A binder for this site on a family 25 glycosyl hydrolase from Enterobacterales faced a mixed chemical problem. Exposed aromatic and aliphatic side chains offered surface to bury, but they lay among charged residues and loop backbones, whose polar groups need new partners when water is displaced. The starting design, a helical minibinder of 89 residues, approached this surface mainly through its first, second and fifth helices. All structures and effects described here came from a prediction model, and real binding may differ.

Target sequence: MENKWNWALIDRVVYINLRERHDRDIQIRKELQRLAIPEDKIQRFEAISVSDCRGFKEGTLGCVKSHKAVLEMARQEKWRNVLVLEDDMAFNDHQTLPAAIHAFFNKLDALHWDVAFLAASYFIVNSVDESLLRVKFAYCANSYIVNAHYYDTLIANYAETIQGLEEGTYELGLDSNWIKLMETDHWFGIYPNAGYQRPGKSDIRGGEYDGTSDFTRSMEEMRYYGSY

Starting binder: MSEEREHIRKIVRRFFERHEDDIRDFLDDDGDGDISPGELLDEIVENRDDAEKMIRKVRERLRKNPDNGFLQELYRFFRFVEFLLKEEE

The two are predicted to dock like this:
Amino acid sequence: MENKWNWALIDRVVYINLRERHDRDIQIRKELQRLAIPEDKIQRFEAISVSDCRGFKEGTLGCVKSHKAVLEMARQEKWRNVLVLEDDMAFNDHQTLPAAIHAFFNKLDALHWDVAFLAASYFIVNSVDESLLRVKFAYCANSYIVNAHYYDTLIANYAETIQGLEEGTYELGLDSNWIKLMETDHWFGIYPNAGYQRPGKSDIRGGEYDGTSDFTRSMEEMRYYGSY
Amino acid sequence: MSEEREHIRKIVRRFFERHEDDIRDFLDDDGDGDISPGELLDEIVENRDDAEKMIRKVRERLRKNPDNGFLQELYRFFRFVEFLLKEEE
């Protein structure tokens, strides 16, 4: 019942998942079930795959195209907002997390906001209060909410990224090119992060890279990065 | 060294300490095994061109190993350092 309240302010939850990654589909569905997100709000988006090569550029291009397509769908369907997830998103402390997310949504509802992170690799923030950040510099598109008035702005930014990748004049992903929007626009984030990117990628020596620490920077550290 | 550069130095030091083994492995594999993480830190903080050089090296490694999680994070971090160095100007 209380988890139902946490999700009433979110129109749709869309997760991006490659057809061949059944393991990640199962994983993200379990995460969403633990949060008691209403099933009728959850939608799988089959990730766009750029053919012939799985290099960094081609994987990045498929990723940007997928995120753009999700926002185009949200715009066409006239959702008031959309929570976009990647299939390697993992949520923290499930017992208390729904209440924290609900409080965060209520704070956002009282503000003019464009994008709100449930999880990101925050580098530069201003603290609005103990659980609400104004985000100035952050990577990672694992879990973010877009307000309907901002769909066109972010779609255009993703289109710019796609064009640069295709022409060879740009080699960065969506989560780098969007940072310039944070400087002037109303990007917020929950603190502490609601989750992190699940480990599964390689380190230099062929072991598993655990990037969880990239989602757990302290307020002191994030303020230190921005204090100058 | 300016106050801004000392701030950037501390940021890079924290990242290198957090990822010390991976930084050393990166340097060894790149043929820069004679340079220590501390020497690399000093070079990056001294000027933007050295940060740009590292960004190019990391990008080349990513083209060969696109799913390497540490190389992805290292690329992001050096882009952040480049941003900080540009703001100092």

Substitutions always refer to the binder, and each candidate was built on the running best and compared with it.

## Candidate 1: F77L and F83Y

With F77L and F83Y, both in the fifth helix, the design ranked better. Leu77 settled against the target's Phe123, which the original ring had only grazed. Tyr83 preserved the contact with the target's Phe137, reached Ile179 and formed a hydrogen bond to Glu183. Tyrosine plausibly suited this border between nonpolar and charged surface, although either substitution could have supplied the gain. Both were carried forward.

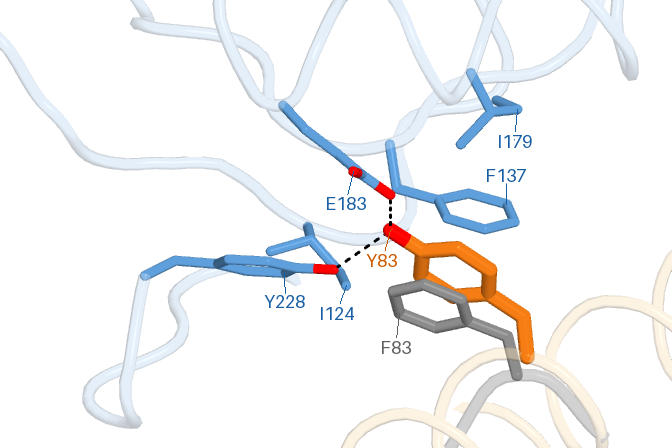
F83Y beside the target's Phe137, Ile179 and Glu183, with the old side chain in gray, the new one in orange and target residues in blue. Throughout, dashed lines are the polar contacts of just the one model drawn; the discussion ignores those that don't recur across predictions.

## Candidate 2: D21E and F70Y

The predicted effect of D21E and F70Y was strongly negative. In the second helix, the longer Glu21 gained a salt bridge to the target's Arg205. Near the start of the fifth helix, however, Phe70 had rested against the target's Ile204 and Tyr209 and made a backbone hydrogen bond with Ser202, whereas Tyr70 only brushed Ile204. The added hydroxyl may have been hard to accommodate. Neither substitution was kept.

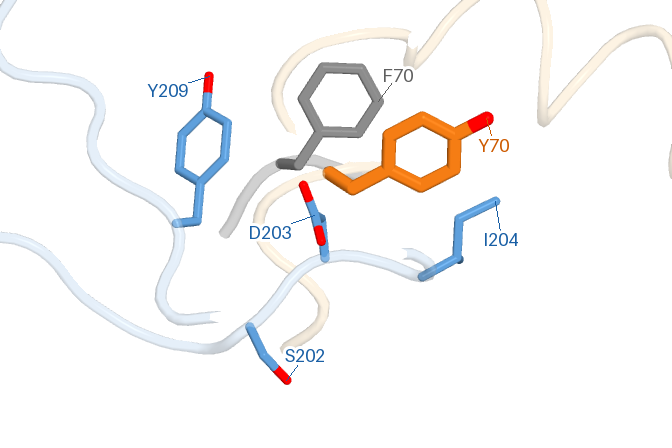
F70Y with the target's Ser202, Ile204 and Tyr209.

## Candidate 3: R76E

R76E, in the middle of the fifth helix, ranked far worse. Arg76 had lain against the target's Tyr139 and formed a salt bridge with Asp175. Glutamate still touched Tyr139 and found new target partners in Ser121 and Arg217, but it gave up Asp175 and came close to the like charge of Asp214. These acidic neighbours probably favored a cation, and arginine stayed.

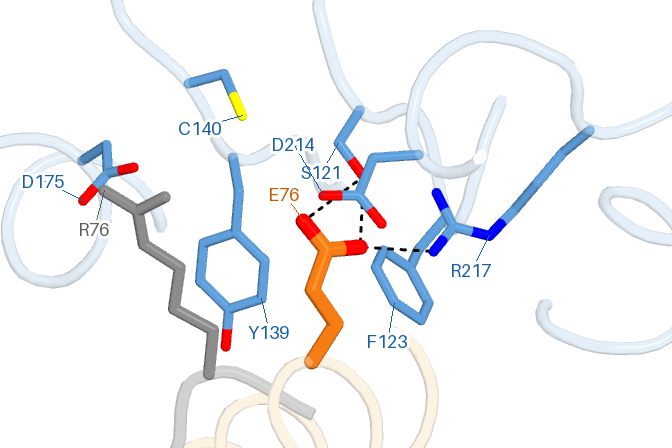
R76E among the target's Ser121, Tyr139, Asp175, Asp214 and Arg217.

## Candidate 4: R59K and F70E

Pairing R59K with F70E decreased predicted affinity sharply. Lys59, in the fourth helix, maintained the salt bridge that arginine had made with the target's Glu171. Glu70 held no lasting contact, abandoning the target's Ile204 and Tyr209. Replacing a ring with a carboxylate beside nonpolar surface was the likelier cause, and the pair was discarded.

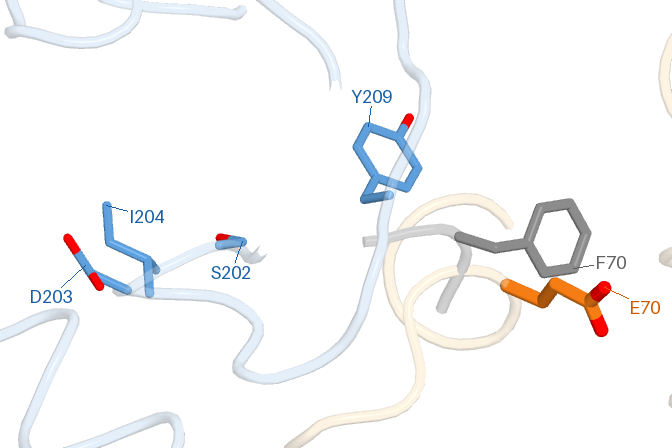
F70E near the target's Ile204 and Tyr209.

## Candidate 5: D22E

D22E left the ranking essentially unchanged. Asp22, in the second helix, had sat near the target's Asp203, a potentially repulsive arrangement. Glutamate avoided that approach but made only a glancing contact with the target's Ile204. Any relief was apparently too small to matter, and the running best retained aspartate.

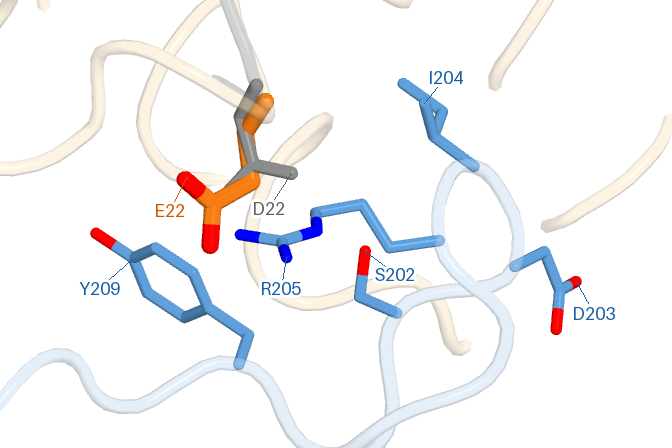
D22E near the target's Asp203 and Ile204.

## Candidate 6: R79H

Predicted affinity increased with R79H. From its place in the fifth helix, Arg79 had touched only the target's Leu172. Histidine fitted against Tyr139, Leu172 and Ser176 and formed a hydrogen bond to Tyr139, suggesting that a compact polar ring suited this partly polar surface. Elsewhere, the binder's Arg14 gained a salt bridge to the target's Glu220. His79 joined the running best.

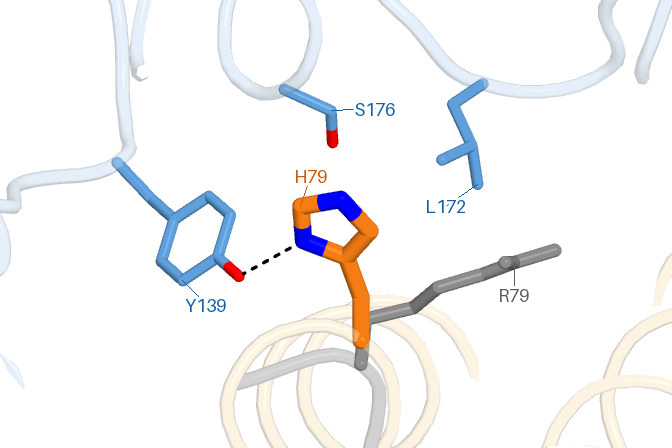
R79H with the target's Tyr139, Leu172 and Ser176.

## Candidate 7: F26Y, F70K and F80M

The combination of F26Y, F70K and F80M was greatly inferior by the score. The model could not place this binder reliably, so its new contacts could not be interpreted. Phe26, in the second helix, had scarcely met the target, but Phe70 had covered the target's Ile204 and Tyr209, and Phe80 had engaged Phe123, Ile124, Phe137 and Tyr139. Removing both well-seated rings may have undermined the interface. All three substitutions were dropped.

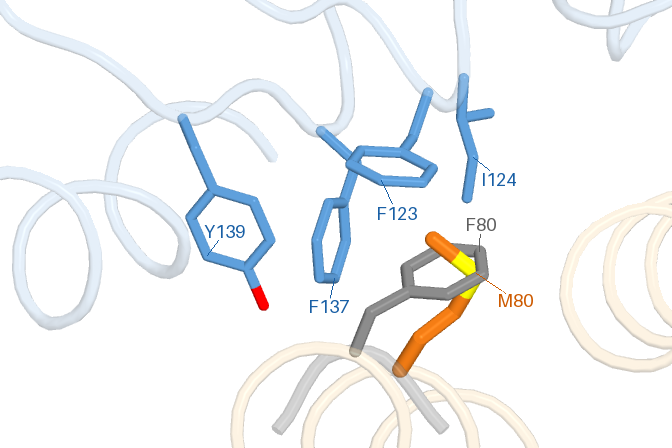
F80M with the target's Phe123, Ile124, Phe137 and Tyr139.

## Candidate 8: F80W

On its own, F80W had a large negative predicted effect. Tryptophan still met the target's Phe123 and Phe137, but lost the contact with Ile124 and both the packing and the backbone hydrogen bond with Tyr139. In the first helix, the binder's His7 also changed partners. This hydrophobic cluster seemed to select for shape, with the larger indole fitting less completely, so Phe80 remained.

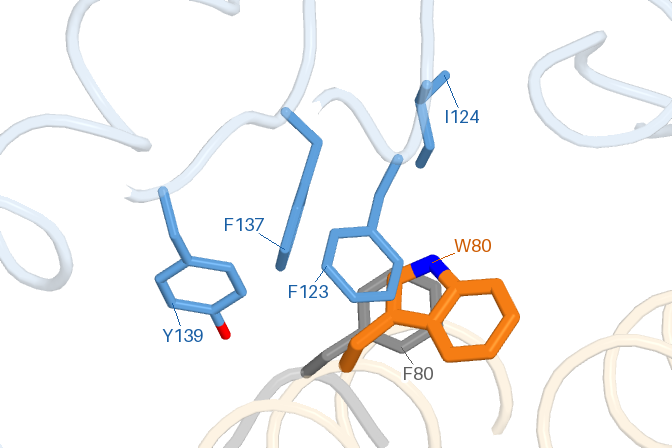
F80W against the target's Phe123, Ile124, Phe137 and Tyr139.

## Candidate 9: D22Y and N68L

Introducing D22Y and N68L gave a design that ranked much worse. Tyr22 made packing contacts and backbone hydrogen bonds with the target's Ile204 and Arg205. Asn68, in the loop before the fifth helix, had touched the target's Ser202 and bonded to the backbone of Asp203; leucine, lacking a polar side chain, held neither. The binder also shifted on the target. Either the added bulk or the missing amide could have been responsible, and neither change was retained.

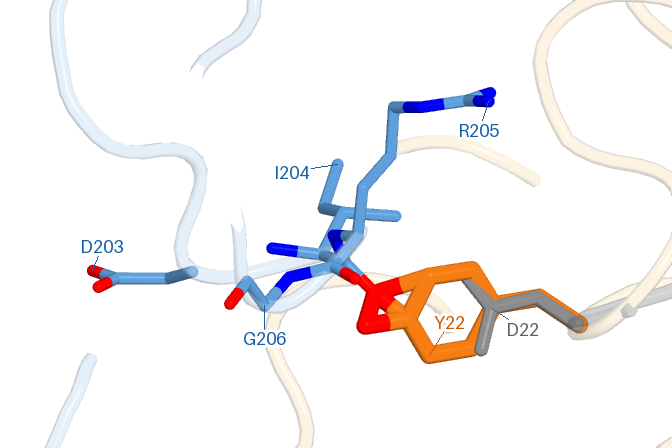
D22Y near the target's Asp203, Ile204 and Arg205, with the old binder laid onto the new pose.

## Candidate 10: R63H

The predicted effect of R63H was neutral. Arg63, in the fourth helix, had formed a salt bridge with the target's Glu171, while the shorter histidine found no consistent partner. That bridge seemed dispensable, perhaps because the binder's Arg59 paired with the same carboxylate. The running best kept Arg63.

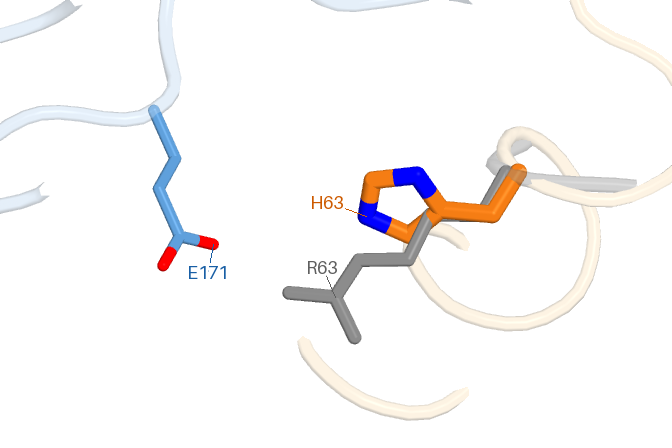
R63H near the target's Glu171.

## Candidate 11: I11V, F70L and R76L

Together, I11V, F70L and R76L caused a steep decrease in predicted affinity. Val11, in the first helix, still touched the target's Phe123 but no longer reached Glu221. Leu70 preserved contact with Ile204 and Tyr209, though its backbone bond to Ser202 disappeared. Leu76 stayed against Tyr139 but could not pair with Asp175. The lost charge echoed R76E, yet the smaller side chains at 11 and 70 may also have contributed. The set was rejected.

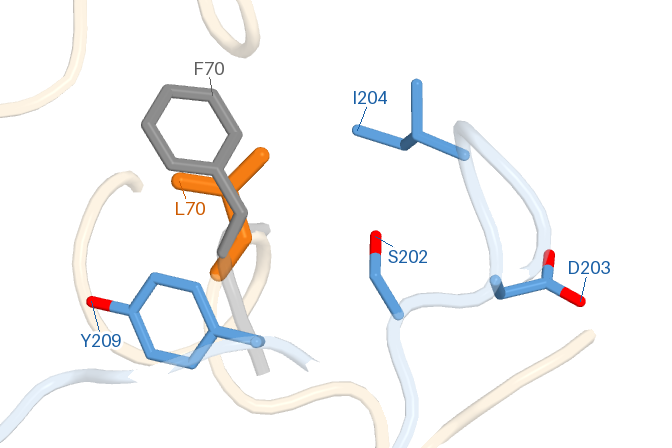
F70L with the target's Ser202, Ile204 and Tyr209.

## Candidate 12: R18L, R76W and H79L

A candidate carrying R18L, R76W and H79L was far inferior by the score. Leu18, in the first helix, left the interface, ending both a salt bridge to the target's Glu221 and a like-charge approach to Arg217. Trp76 kept Tyr139 but lost Asp175, and Leu79 retained only Leu172. The binder moved as well. Nonpolar side chains evidently could not replace these polar interactions collectively, and none was adopted.

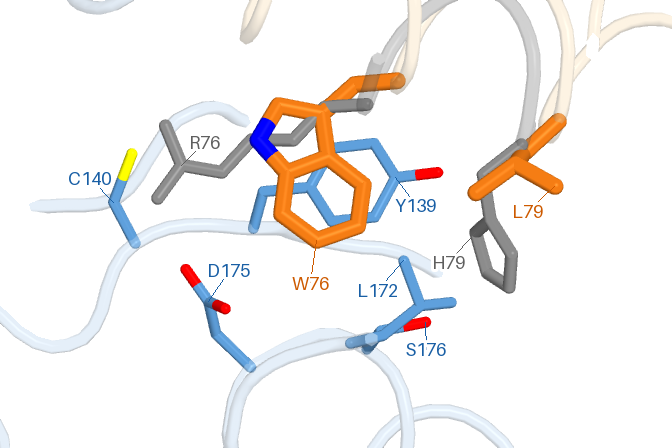
R76W and H79L beside the target's Tyr139, Leu172, Asp175 and Ser176.

## Candidate 13: R59K, H79R and Y83F

With R59K, H79R and Y83F, the design ranked about level with the running best. Lys59 again paired with the target's Glu171, supporting the inference that F70E had driven the loss in candidate 4. Arg79 fell back to Leu172 alone, and Phe83 exchanged Ile179 and Glu183 for Tyr228 while keeping Phe137. The contacts did not clearly explain why reversing two accepted substitutions cost so little, which cautioned against treating either as essential. The running best was unchanged.

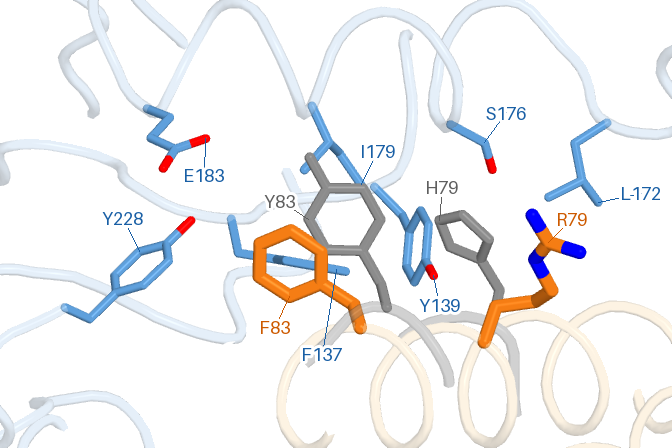
Y83F and H79R with the target's Phe137, Tyr139, Leu172, Ile179, Glu183 and Tyr228.

## Candidate 14: G69W

Placing G69W at the start of the fifth helix had a strongly negative predicted effect. Gly69 had formed a backbone-to-backbone hydrogen bond with the target's Ser202. Tryptophan reached the target's Tyr209, but that bond vanished, the binder shifted and several first-helix contacts were lost. Close approach to this loop probably left little room for a bulky side chain, and glycine was retained.

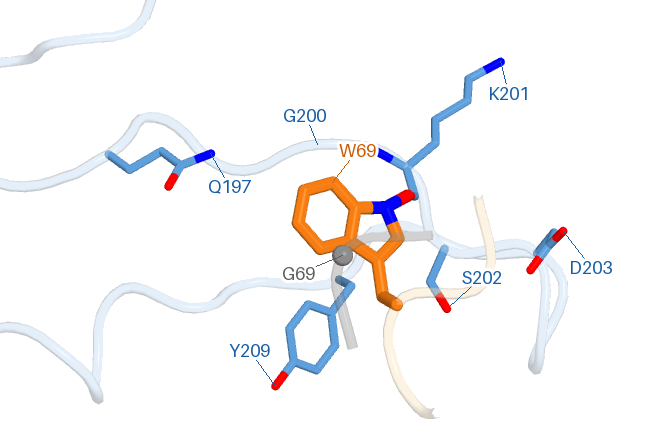
G69W beside the target's Ser202 and Tyr209.

## Candidate 15: K10H, D22N and R76V

K10H, D22N and R76V in combination ranked far worse. His10, in the first helix, stayed against the target's Glu221 but lost lysine's hydrogen bond to the Glu220 backbone. Asn22 kept aspartate's bond to the Ile204 backbone without the repulsion from Asp203. Val76 touched Tyr139 but lost the backbone bond to it and the salt bridge to Asp175. Given the earlier results, position 76 was the leading suspect. This combination was set aside.

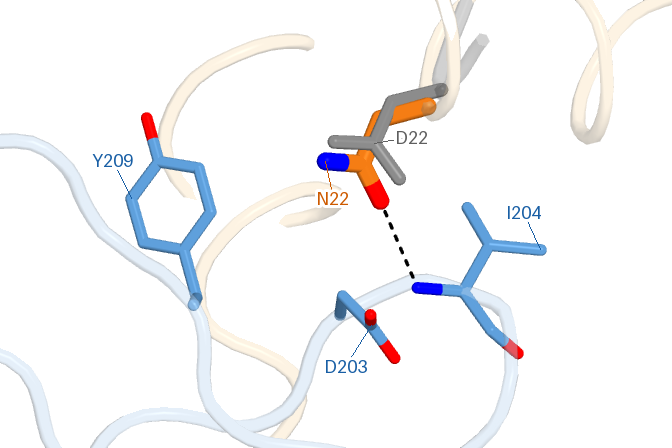
D22N near the target's Asp203 and Ile204.

## Candidate 16: K10R, D22N and E52R

The candidate with K10R, D22N and E52R was superior by the score. Arg10 exchanged lysine's bond to the target's Glu220 backbone for bonds to the backbones of Glu221 and Arg223, and lay against Glu221 and Tyr225. A guanidinium group, with several hydrogen bond donors, plausibly suited this stretch of backbone. Asn22 both bonded to and rested against the target's Ile204, with no charge to oppose Asp203. Position 52, in the fourth helix, had no persistent target contact before or after. The individual contributions were unresolved, and all three were kept.

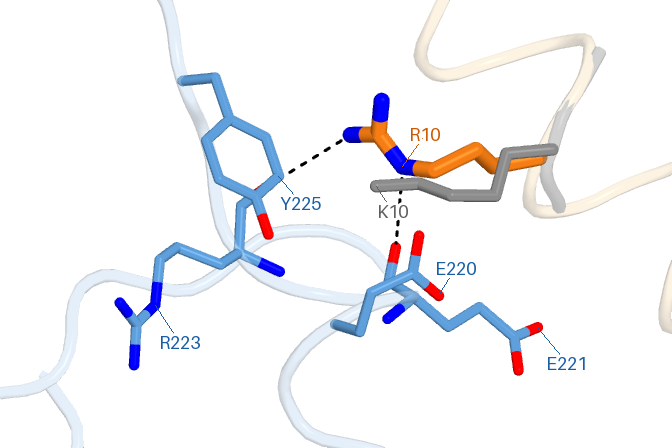
K10R with the target's Glu220, Glu221, Arg223 and Tyr225.

## What the target wanted

Candidate 16 was the best design overall. Carrying K10R, D22N, E52R, F77L, R79H and F83Y, it ranked far better than the start and had a confidently predicted interface.

Final binder: MSEEREHIRRIVRRFFERHEDNIRDFLDDDGDGDISPGELLDEIVENRDDARKMIRKVRERLRKNPDNGFLQELYRLFHFVEYLLKEEE

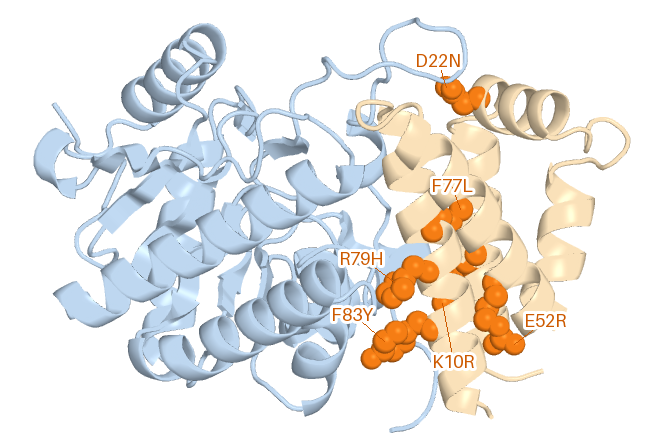
The final complex, with the target in pale blue, the binder in pale orange and side chains differing from the start as orange spheres.

The predictions favored a closely fitted fifth helix as the core of the interface. Its clearest preferences, each tested by a single substitution, were Phe80 in the target's Phe123, Ile124, Phe137 and Tyr139 cluster, positively charged Arg76 opposite Asp175, and tiny Gly69 against Ser202. Phe70, over the target's Ile204 and Tyr209, also appeared important: every candidate replacing it fared far worse, although each carried other changes.

Around this core, the favored design used leucine at 77, a small polar ring at 79 and an aromatic ring at 83. Hydrogen-bonding side chains at 10, 22 and 68 met the target's backbone, though their individual value was uncertain. Positions 59 and 63, facing the target's Glu171, tolerated lysine and histidine respectively.

The predictions argued against tryptophan at 69 or 80, an acidic or nonpolar residue at 76, and wholesale replacement of polar contacts with hydrophobic ones. New contacts tended not to compensate when these central interactions were lost.